# Mutating a minibinder against gluconokinase

The target was gluconokinase from Marinagarivorans.

Target sequence: MPVFDTAALSVEPQQVDPQMTQPYLIISMGVSGSGKSTVAQMLSDKFKLPFLEADDFHSAENKAHMAEGKALTDEMREPWIASICEKIKSDGKSCVLAYSGLRRSHRQKFRELGFRTLFLYLNGSKELIAQRMSERAGHFMPVSLLDSQFASMDAPQDEPDMVLVSIDATVPEIVDSATKITSDFIAKH

Starting binder sequence: MSEIEKMSKLALKDAKKAKPGDREFFLDRAKLLADEFIRQGGDKEEIKRKMRPMFGLVYKKFGIN

Here is the predicted structure of the unmutated complex.
Amino acid sequence: MPVFDTAALSVEPQQVDPQMTQPYLIISMGVSGSGKSTVAQMLSDKFKLPFLEADDFHSAENKAHMAEGKALTDEMREPWIASICEKIKSDGKSCVLAYSGLRRSHRQKFRELGFRTLFLYLNGSKELIAQRMSERAGHFMPVSLLDSQFASMDAPQDEPDMVLVSIDATVPEIVDSATKITSDFIAKH
Amino acid sequence: MSEIEKMSKLALKDAKKAKPGDREFFLDRAKLLADEFIRQGGDKEEIKRKMRPMFGLVYKKFGIN
């Protein structure tokens, strides 16, 4: 087999970094009380990325339902998730999303947008979260308040873009951990 | 039920003084209280009567319009 001229093989290594052309979506997720919006806002500030709050996208009907103290059904969540996805896709820019992420099938919708996805699952026990909410509230909040949230959380399954971030740490430590994971994610792709 | 009612009254009192930076905490607590009230056998009319002032104020203040 003929060997190419060595000079021809020394073409300048000007490679387009594919990571610089594909937008990424960083999702801070977890149960109520996990601090997902706090972490998302801090990542938005650190990386200079737009911040989206999923709770801002509820329909008037969903808002009225929640104002009556009623939990949303999965069927009521479908249009809500679709409107978030439409906003992300329409903007076409890398961003940070605060989103509860309880159902695996709903998490999958964000993976179908053509973005590189990173899910930061803010993971902690019911006891830890209840303790933190009690301290924030200035009164006792029983652990059982979290039962429905934890029962609704689909465990990660075949989700290589999800990284667990322990919240059994101080807020600065949680943010530092999330920042390192996010920085590595952006750099590797 | 009386424990959930106490928490609702405290949340209502706090919400009157809440600031925009409190949004996540107040929405998270409201969601947990609603779930627990229903889980303990509360129905739509009891929520409406006993807890609506808290839910209404929290969702009005924090941009769930």
């Amino acid at each position: 087999m003929p060997v190419f001229d060595t000079a021809a093989l020394s073409v300048e290594p000007q490679q387009v970094d594919p990571q610089m052309t594909q937008p990424y979506l960083i999702i801070s997720m977890g149960v109520s009380g996990s601090g997902k919006s706090t972490v998302a806002q801090m990542l938005s500030d650190k990386f200079k990325l737009p911040f989206l709050e999923a709770d801002d996208f509820h329909s008037a009907e969903n808002k009225a339902h929640m104002a009556e103290g009623k939990a949303l059904t999965d069927e009521m969540r479908e249009p809500w998730i679709a409107s978030i996805c439409e906003k992300i896709k329409s903007d076409g820019k890398s961003c940070v999303l605060a989103y509860s992420g309880l159902r695996r099938s709903h998490r999958q919708k964000f993976r179908e947008l053509g973005f590189r996805t990173l899910f930061l699952y803010l993971n902690g026990s019911k006891e830890l979260i209840a303790q933190r909410m009690s301290e924030r509230a200035g009164h006792f909040m029983p652990v059982s308040l979290l039962d429905s949230q934890f029962a609704s959380m689909d465990a990660p399954q075949d989700e290589p873009d999800m990284v667990l971030v322990s919240i059994d740490a101080t807020v600065p430590e949680i943010v530092d951990s999330a920042t390192k994971i996010t920085s590595d994610f952006i750099a590797k792709h | 039920m009386s424990e959930i009612e106490k928490m609702s009254k405290l949340a209502l009192k706090d919400a009157k003084k809440a600031k925009p930076g409190d949004r996540e905490f107040f929405l998270d607590r409201a969601k947990l209280l609603a779930d627990e009230f229903i889980r303990q056998g509360g129905d739509k009319e009891e929520i409406k009567r006993k807890m609506r002032p808290m839910f209404g104020l929290v969702y009005k203040k924090f941009g769930i319009n």

Every structure here was computed, and every effect on binding was predicted from those models rather than measured.

## 1. R23Y/L32Y

Both mutations fell in binder helix 2, where R23 formed a salt bridge with target D56 and L32 nestled among target S32, M133, L145, L146 and Q149. After R23Y/L32Y, the binder showed a large loss in predicted affinity and could not be placed reliably. Lost charge pairing or a crowded leucine site could each be responsible.

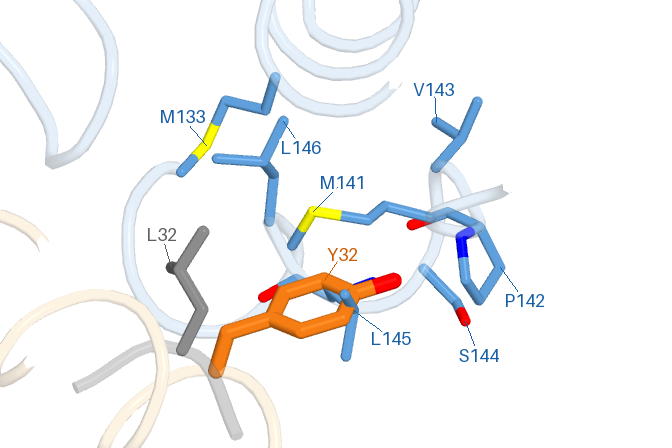
L32Y overlaid on the parent's pose, with the old side chain gray, the new one orange and target residues, including M133, L145 and L146, blue. Throughout, dashed lines are the polar contacts of just the one model drawn; a bond that most other predictions lack is treated as absent in the text.

## 2. R29Y

R29, also in binder helix 2, hydrogen-bonded to target H139 and lay against M141. The predicted effect of R29Y on affinity was strongly detrimental. No dependable complex emerged, but a rigid ring may be unable to reproduce arginine's flexible reach.

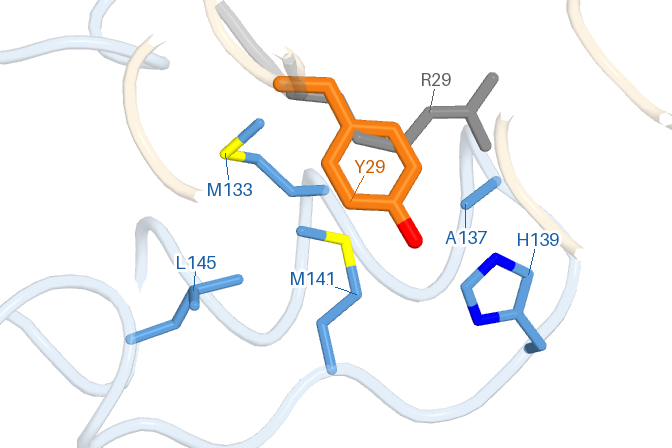
R29Y beside target H139 and M141.

## 3. R52E

This mutation reversed a charge in binder helix 3, where R52 only grazed target E68. In predicted binding, R52E was a regression from the parent sequence. The new glutamate rested against target E68, probably bringing two negative charges uncomfortably close.

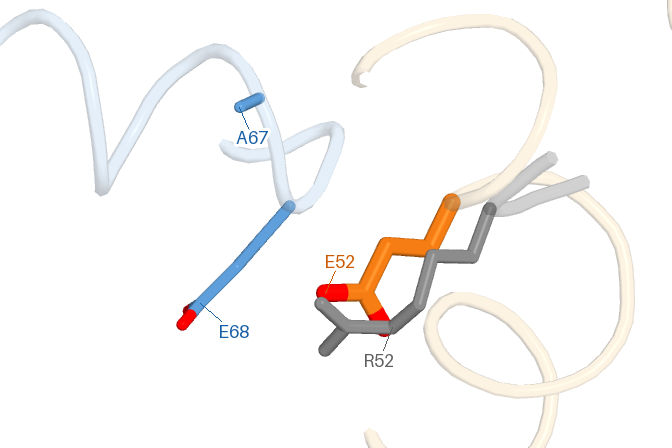
R52E beside target A67 and E68.

## 4. F25W/F55W

Two binder rings were enlarged: F25 in helix 2, which touched target M133, R136 and A137, and F55 in helix 3, which touched target A67 and G69. Given F25W/F55W, the design was expected to fall far short of the parent sequence in binding. Its placement was uncertain, and tryptophan may have been too bulky at either site.

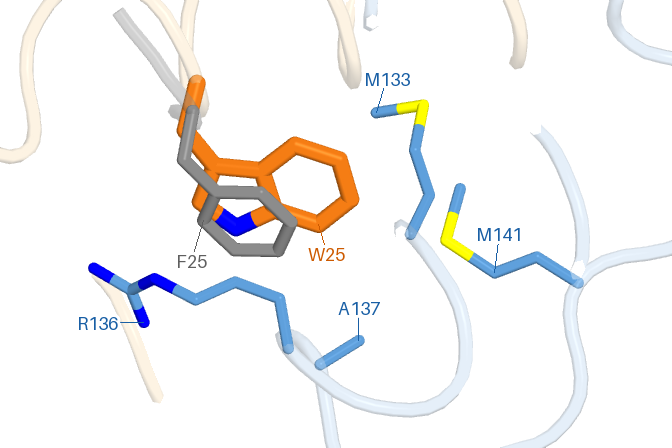
F25W overlaid on the parent's pose, near target M133, R136 and A137.

## 5. E36K/F55L

Binder E36, in helix 2, leaned on target L145, while binder F55 met target A67 and G69. Modeling suggested that, upon E36K/F55L, the binder lost affinity.

Both replacements kept those partners. Binder R39 took over from D35 against target S148, binder K48 reached target K70, and binder I64 gained a backbone hydrogen bond with target K63. These contacts do not readily explain the loss.

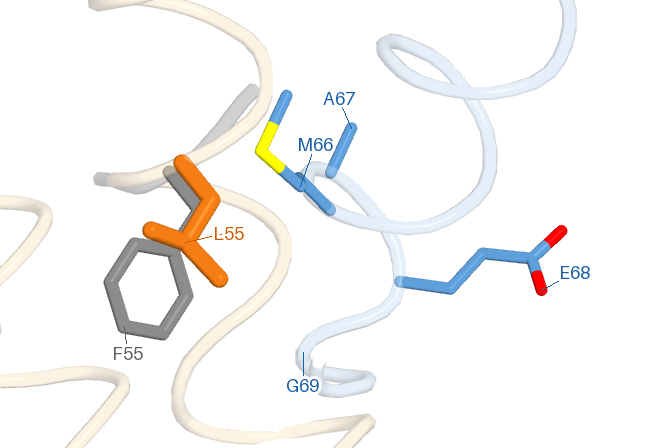
F55L beside target A67 and G69.

## 6. E24Y/L32F

Binder E24, in helix 2, hydrogen-bonded to the backbone of target K36, S37 and T38, and to the T38 side chain. Binder L32 occupied the patch around target L145. After E24Y/L32F, computed affinity dropped far below that of the parent sequence, with no trustworthy pose. A row of backbone amides suits a carboxylate, so losing E24 is a plausible cause, though the larger residue at 32 could have contributed.

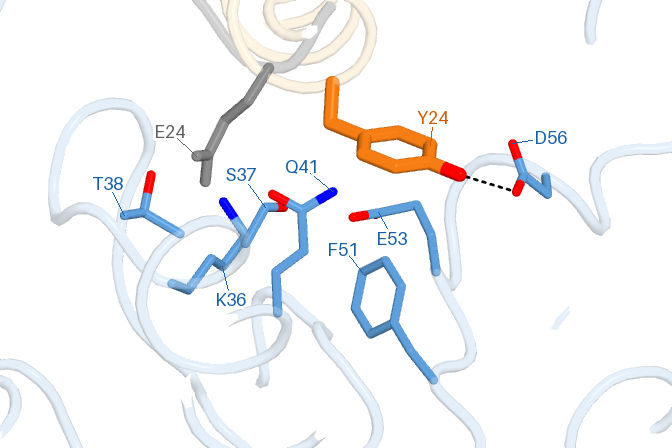
E24Y beside target K36, S37 and T38.

## 7. E24F/G63E

This design replaced the same hydrogen-bonding glutamate along with G63, a binder loop residue that brushed target K63. The expected effect of E24F/G63E on affinity was severely detrimental, and the binding geometry was unresolved. Phenylalanine cannot make glutamate's hydrogen bonds, which again points to E24, although neither mutation was tested alone.

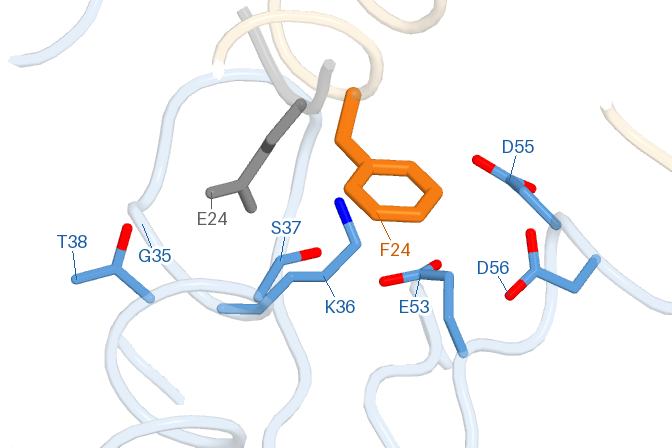
E24F beside target G35, K36, S37 and T38.

## 8. L27S/I47D

Binder L27, in helix 2, made marginal contact with target D55, and I47, in helix 3, had no consistent target partner. L27S/I47D was a step back from the parent sequence in predicted binding. Serine still only skimmed D55, and binder I64 lost its contact with target K63. The interface explains little here; replacing two hydrophobic residues may have disturbed the binder's own packing.

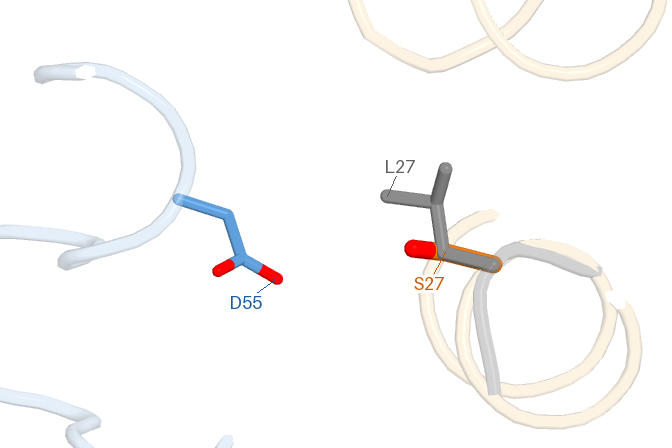
L27S beside target D55.

## 9. K31N

In binder helix 2, K31 formed a salt bridge with target D55. Given K31N, the design was expected to bind far more weakly than the parent sequence. The model settled on no clear arrangement, but asparagine is neutral and may be too short to reach the aspartate.

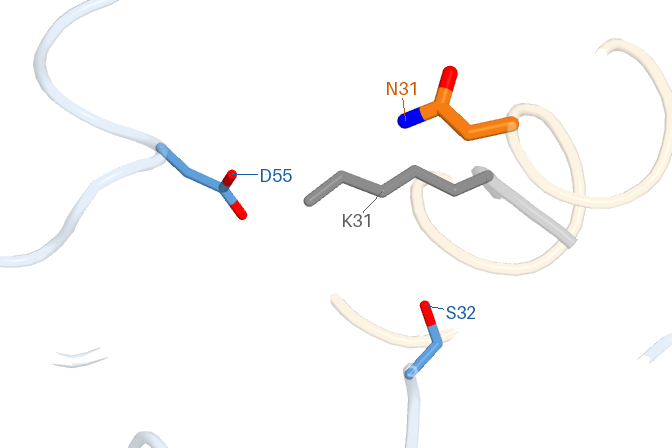
K31N beside target S32 and D55.

## 10. F25D

Here aspartate replaced the binder ring that lay against target M133, R136 and A137. Modeling suggested that, upon F25D, the binder lost much of its affinity, leaving no credible complex. Any attraction to target R136 apparently could not make up for the missing nonpolar surface.

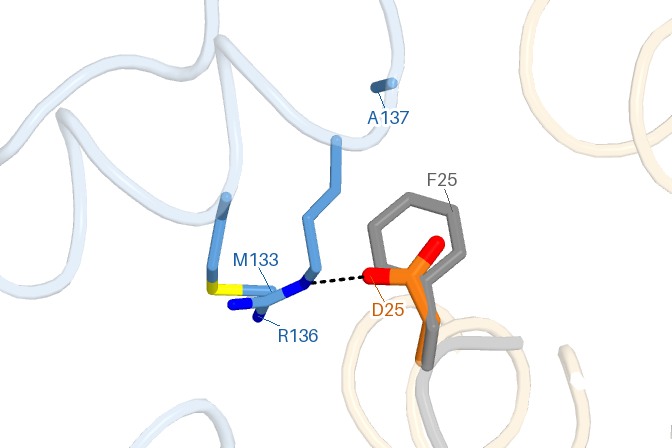
F25D beside target M133, R136 and A137.

## 11. K31Y/K48R

Two binder lysines changed: K31, the salt-bridge partner of target D55, and K48 in helix 3, which had no stable target contact. After K31Y/K48R, the binder showed a gain in predicted affinity, and this design became the parent sequence.

Y31 both hydrogen-bonded to target D55 and lay against it. R48 reached target K70, and binder R52 gained a salt bridge with target E68. Position 31 evidently did not require a positive charge, and tyrosine may have supplied the reach that asparagine lacked. Still, the gain cannot be assigned to either mutation alone.

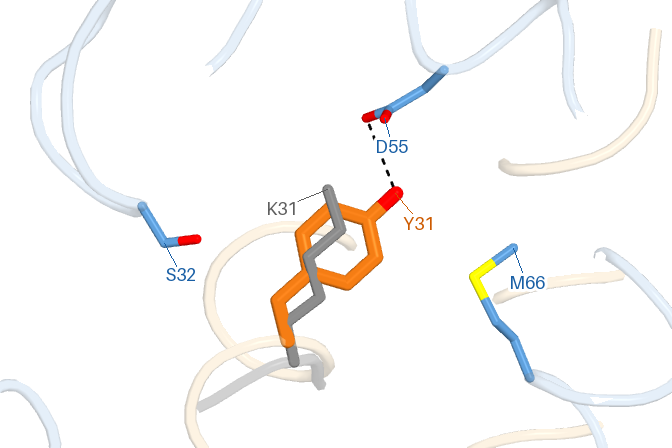
K31Y beside target S32, D55 and M66.

## 12. R29Y

R29Y was repeated on the new parent sequence, where binder R29 still hydrogen-bonded to target H139 and touched M141. The computed effect on affinity was again strongly detrimental, with no reliable placement. The same result in two backgrounds suggests a local preference for arginine over tyrosine.

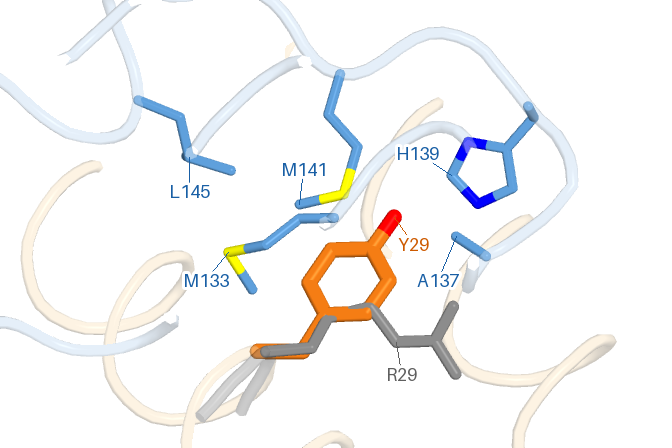
R29Y near target H139, M141 and L145.

## 13. R29Y/L32M

This design changed binder R29, the partner of target H139, together with binder L32, which sat against target L145 and its neighbors. R29Y/L32M was a major regression in predicted binding, and its contacts could not be established. R29Y alone had already done similar damage, so the result says little about methionine except that it provided no rescue.

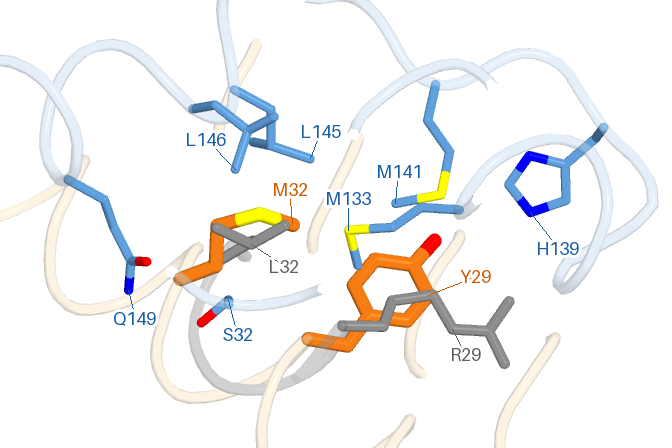
R29Y/L32M among target M133, H139, M141, L145 and L146.

## 14. D28E

In the parent sequence, binder D28 in helix 2 touched target S32, hydrogen-bonded to the G33 backbone and formed a salt bridge with target K36. Given D28E, the design was expected to fall far behind in binding. No convincing pose was found. Since the charge was unchanged, the extra methylene probably pushed the carboxylate out of position against this loop.

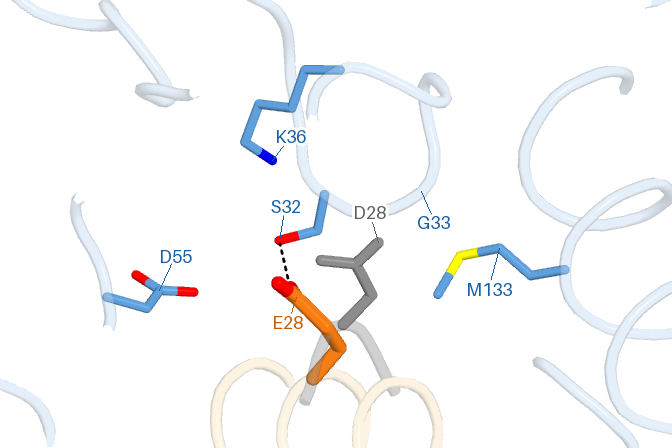
D28E beside target S32, G33 and K36.

## 15. A34M/R52K

Binder A34, in helix 2, had no persistent target contact at this stage, whereas R52 was salt-bridged to target E68. Modeling suggested that, upon A34M/R52K, affinity fell sharply, and the binder's position became uncertain. Lysine may have paired less well with E68, or methionine may not have fitted in alanine's space.

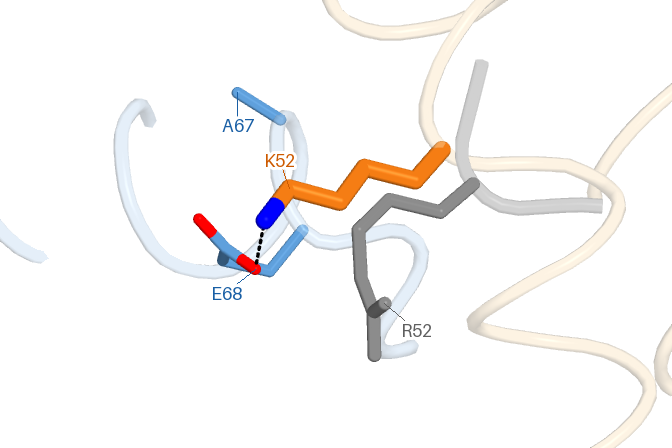
R52K beside target A67 and E68.

## 16. I38D

This mutation put a charge in binder helix 2, where I38 rested against target A71. After I38D, the binder showed a large gain in predicted affinity over the parent sequence, and the mutation was kept.

D38 hydrogen-bonded to the backbone of target A71. Elsewhere, binder L27 settled against target D55, while binder D28 lost its salt bridge with target K36. The likely benefit was giving an exposed loop amide a partner, which isoleucine's side chain could not do.

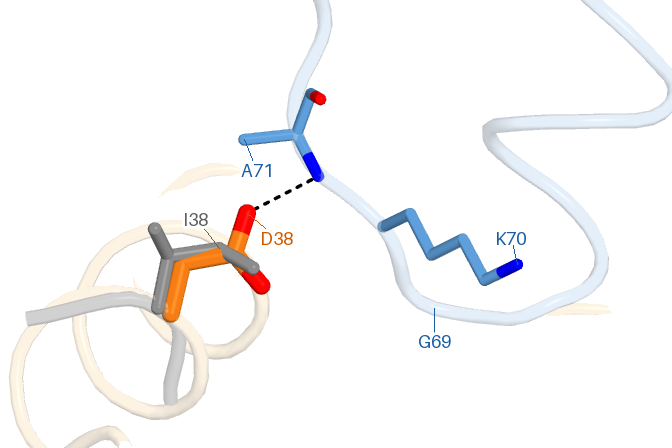
I38D beside target G69, K70 and A71.

## What this target wants from a binder

The best design carried K31Y/I38D/K48R and was predicted to bind far better than the start, with a confidently modeled interface.

Final sequence: MSEIEKMSKLALKDAKKAKPGDREFFLDRAYLLADEFDRQGGDKEEIRRKMRPMFGLVYKKFGIN

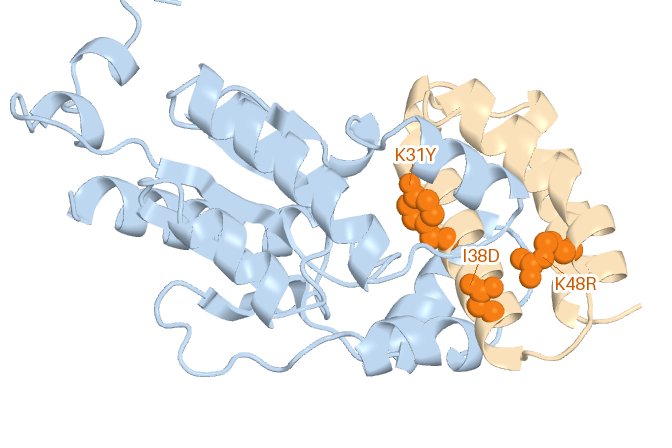
The final complex, with the target pale blue, the binder pale orange and the K31Y/I38D/K48R side chains as orange spheres.

The predictions favored an interface carried by binder helix 2, with carboxylates facing the target's backbone: E24 at K36 through T38, the shorter D28 at G33, and D38 at A71. Binder F25 and L32 supplied hydrophobic contact around target M133 and L145, respectively. Arginine suited position 29, opposite target H139, and position 31 appeared to need a long hydrogen-bond donor for target D55.

Around that core, the favored design kept salt bridges from binder D22, R23 and R52 to target R136, D56 and E68, respectively. Binder R48, F55 and Y59 in helix 3 covered target M66 through K70.

Single mutations argued against tyrosine at binder position 29, aspartate at 25, asparagine at 31 and glutamate at 28 or 52. Aromatics at 24 or 32 and tryptophan at 25 or 55 also fared poorly, though only in paired mutations. Overall, the predictions favored matching each side chain's reach to its partner, since preserving charge alone was not enough.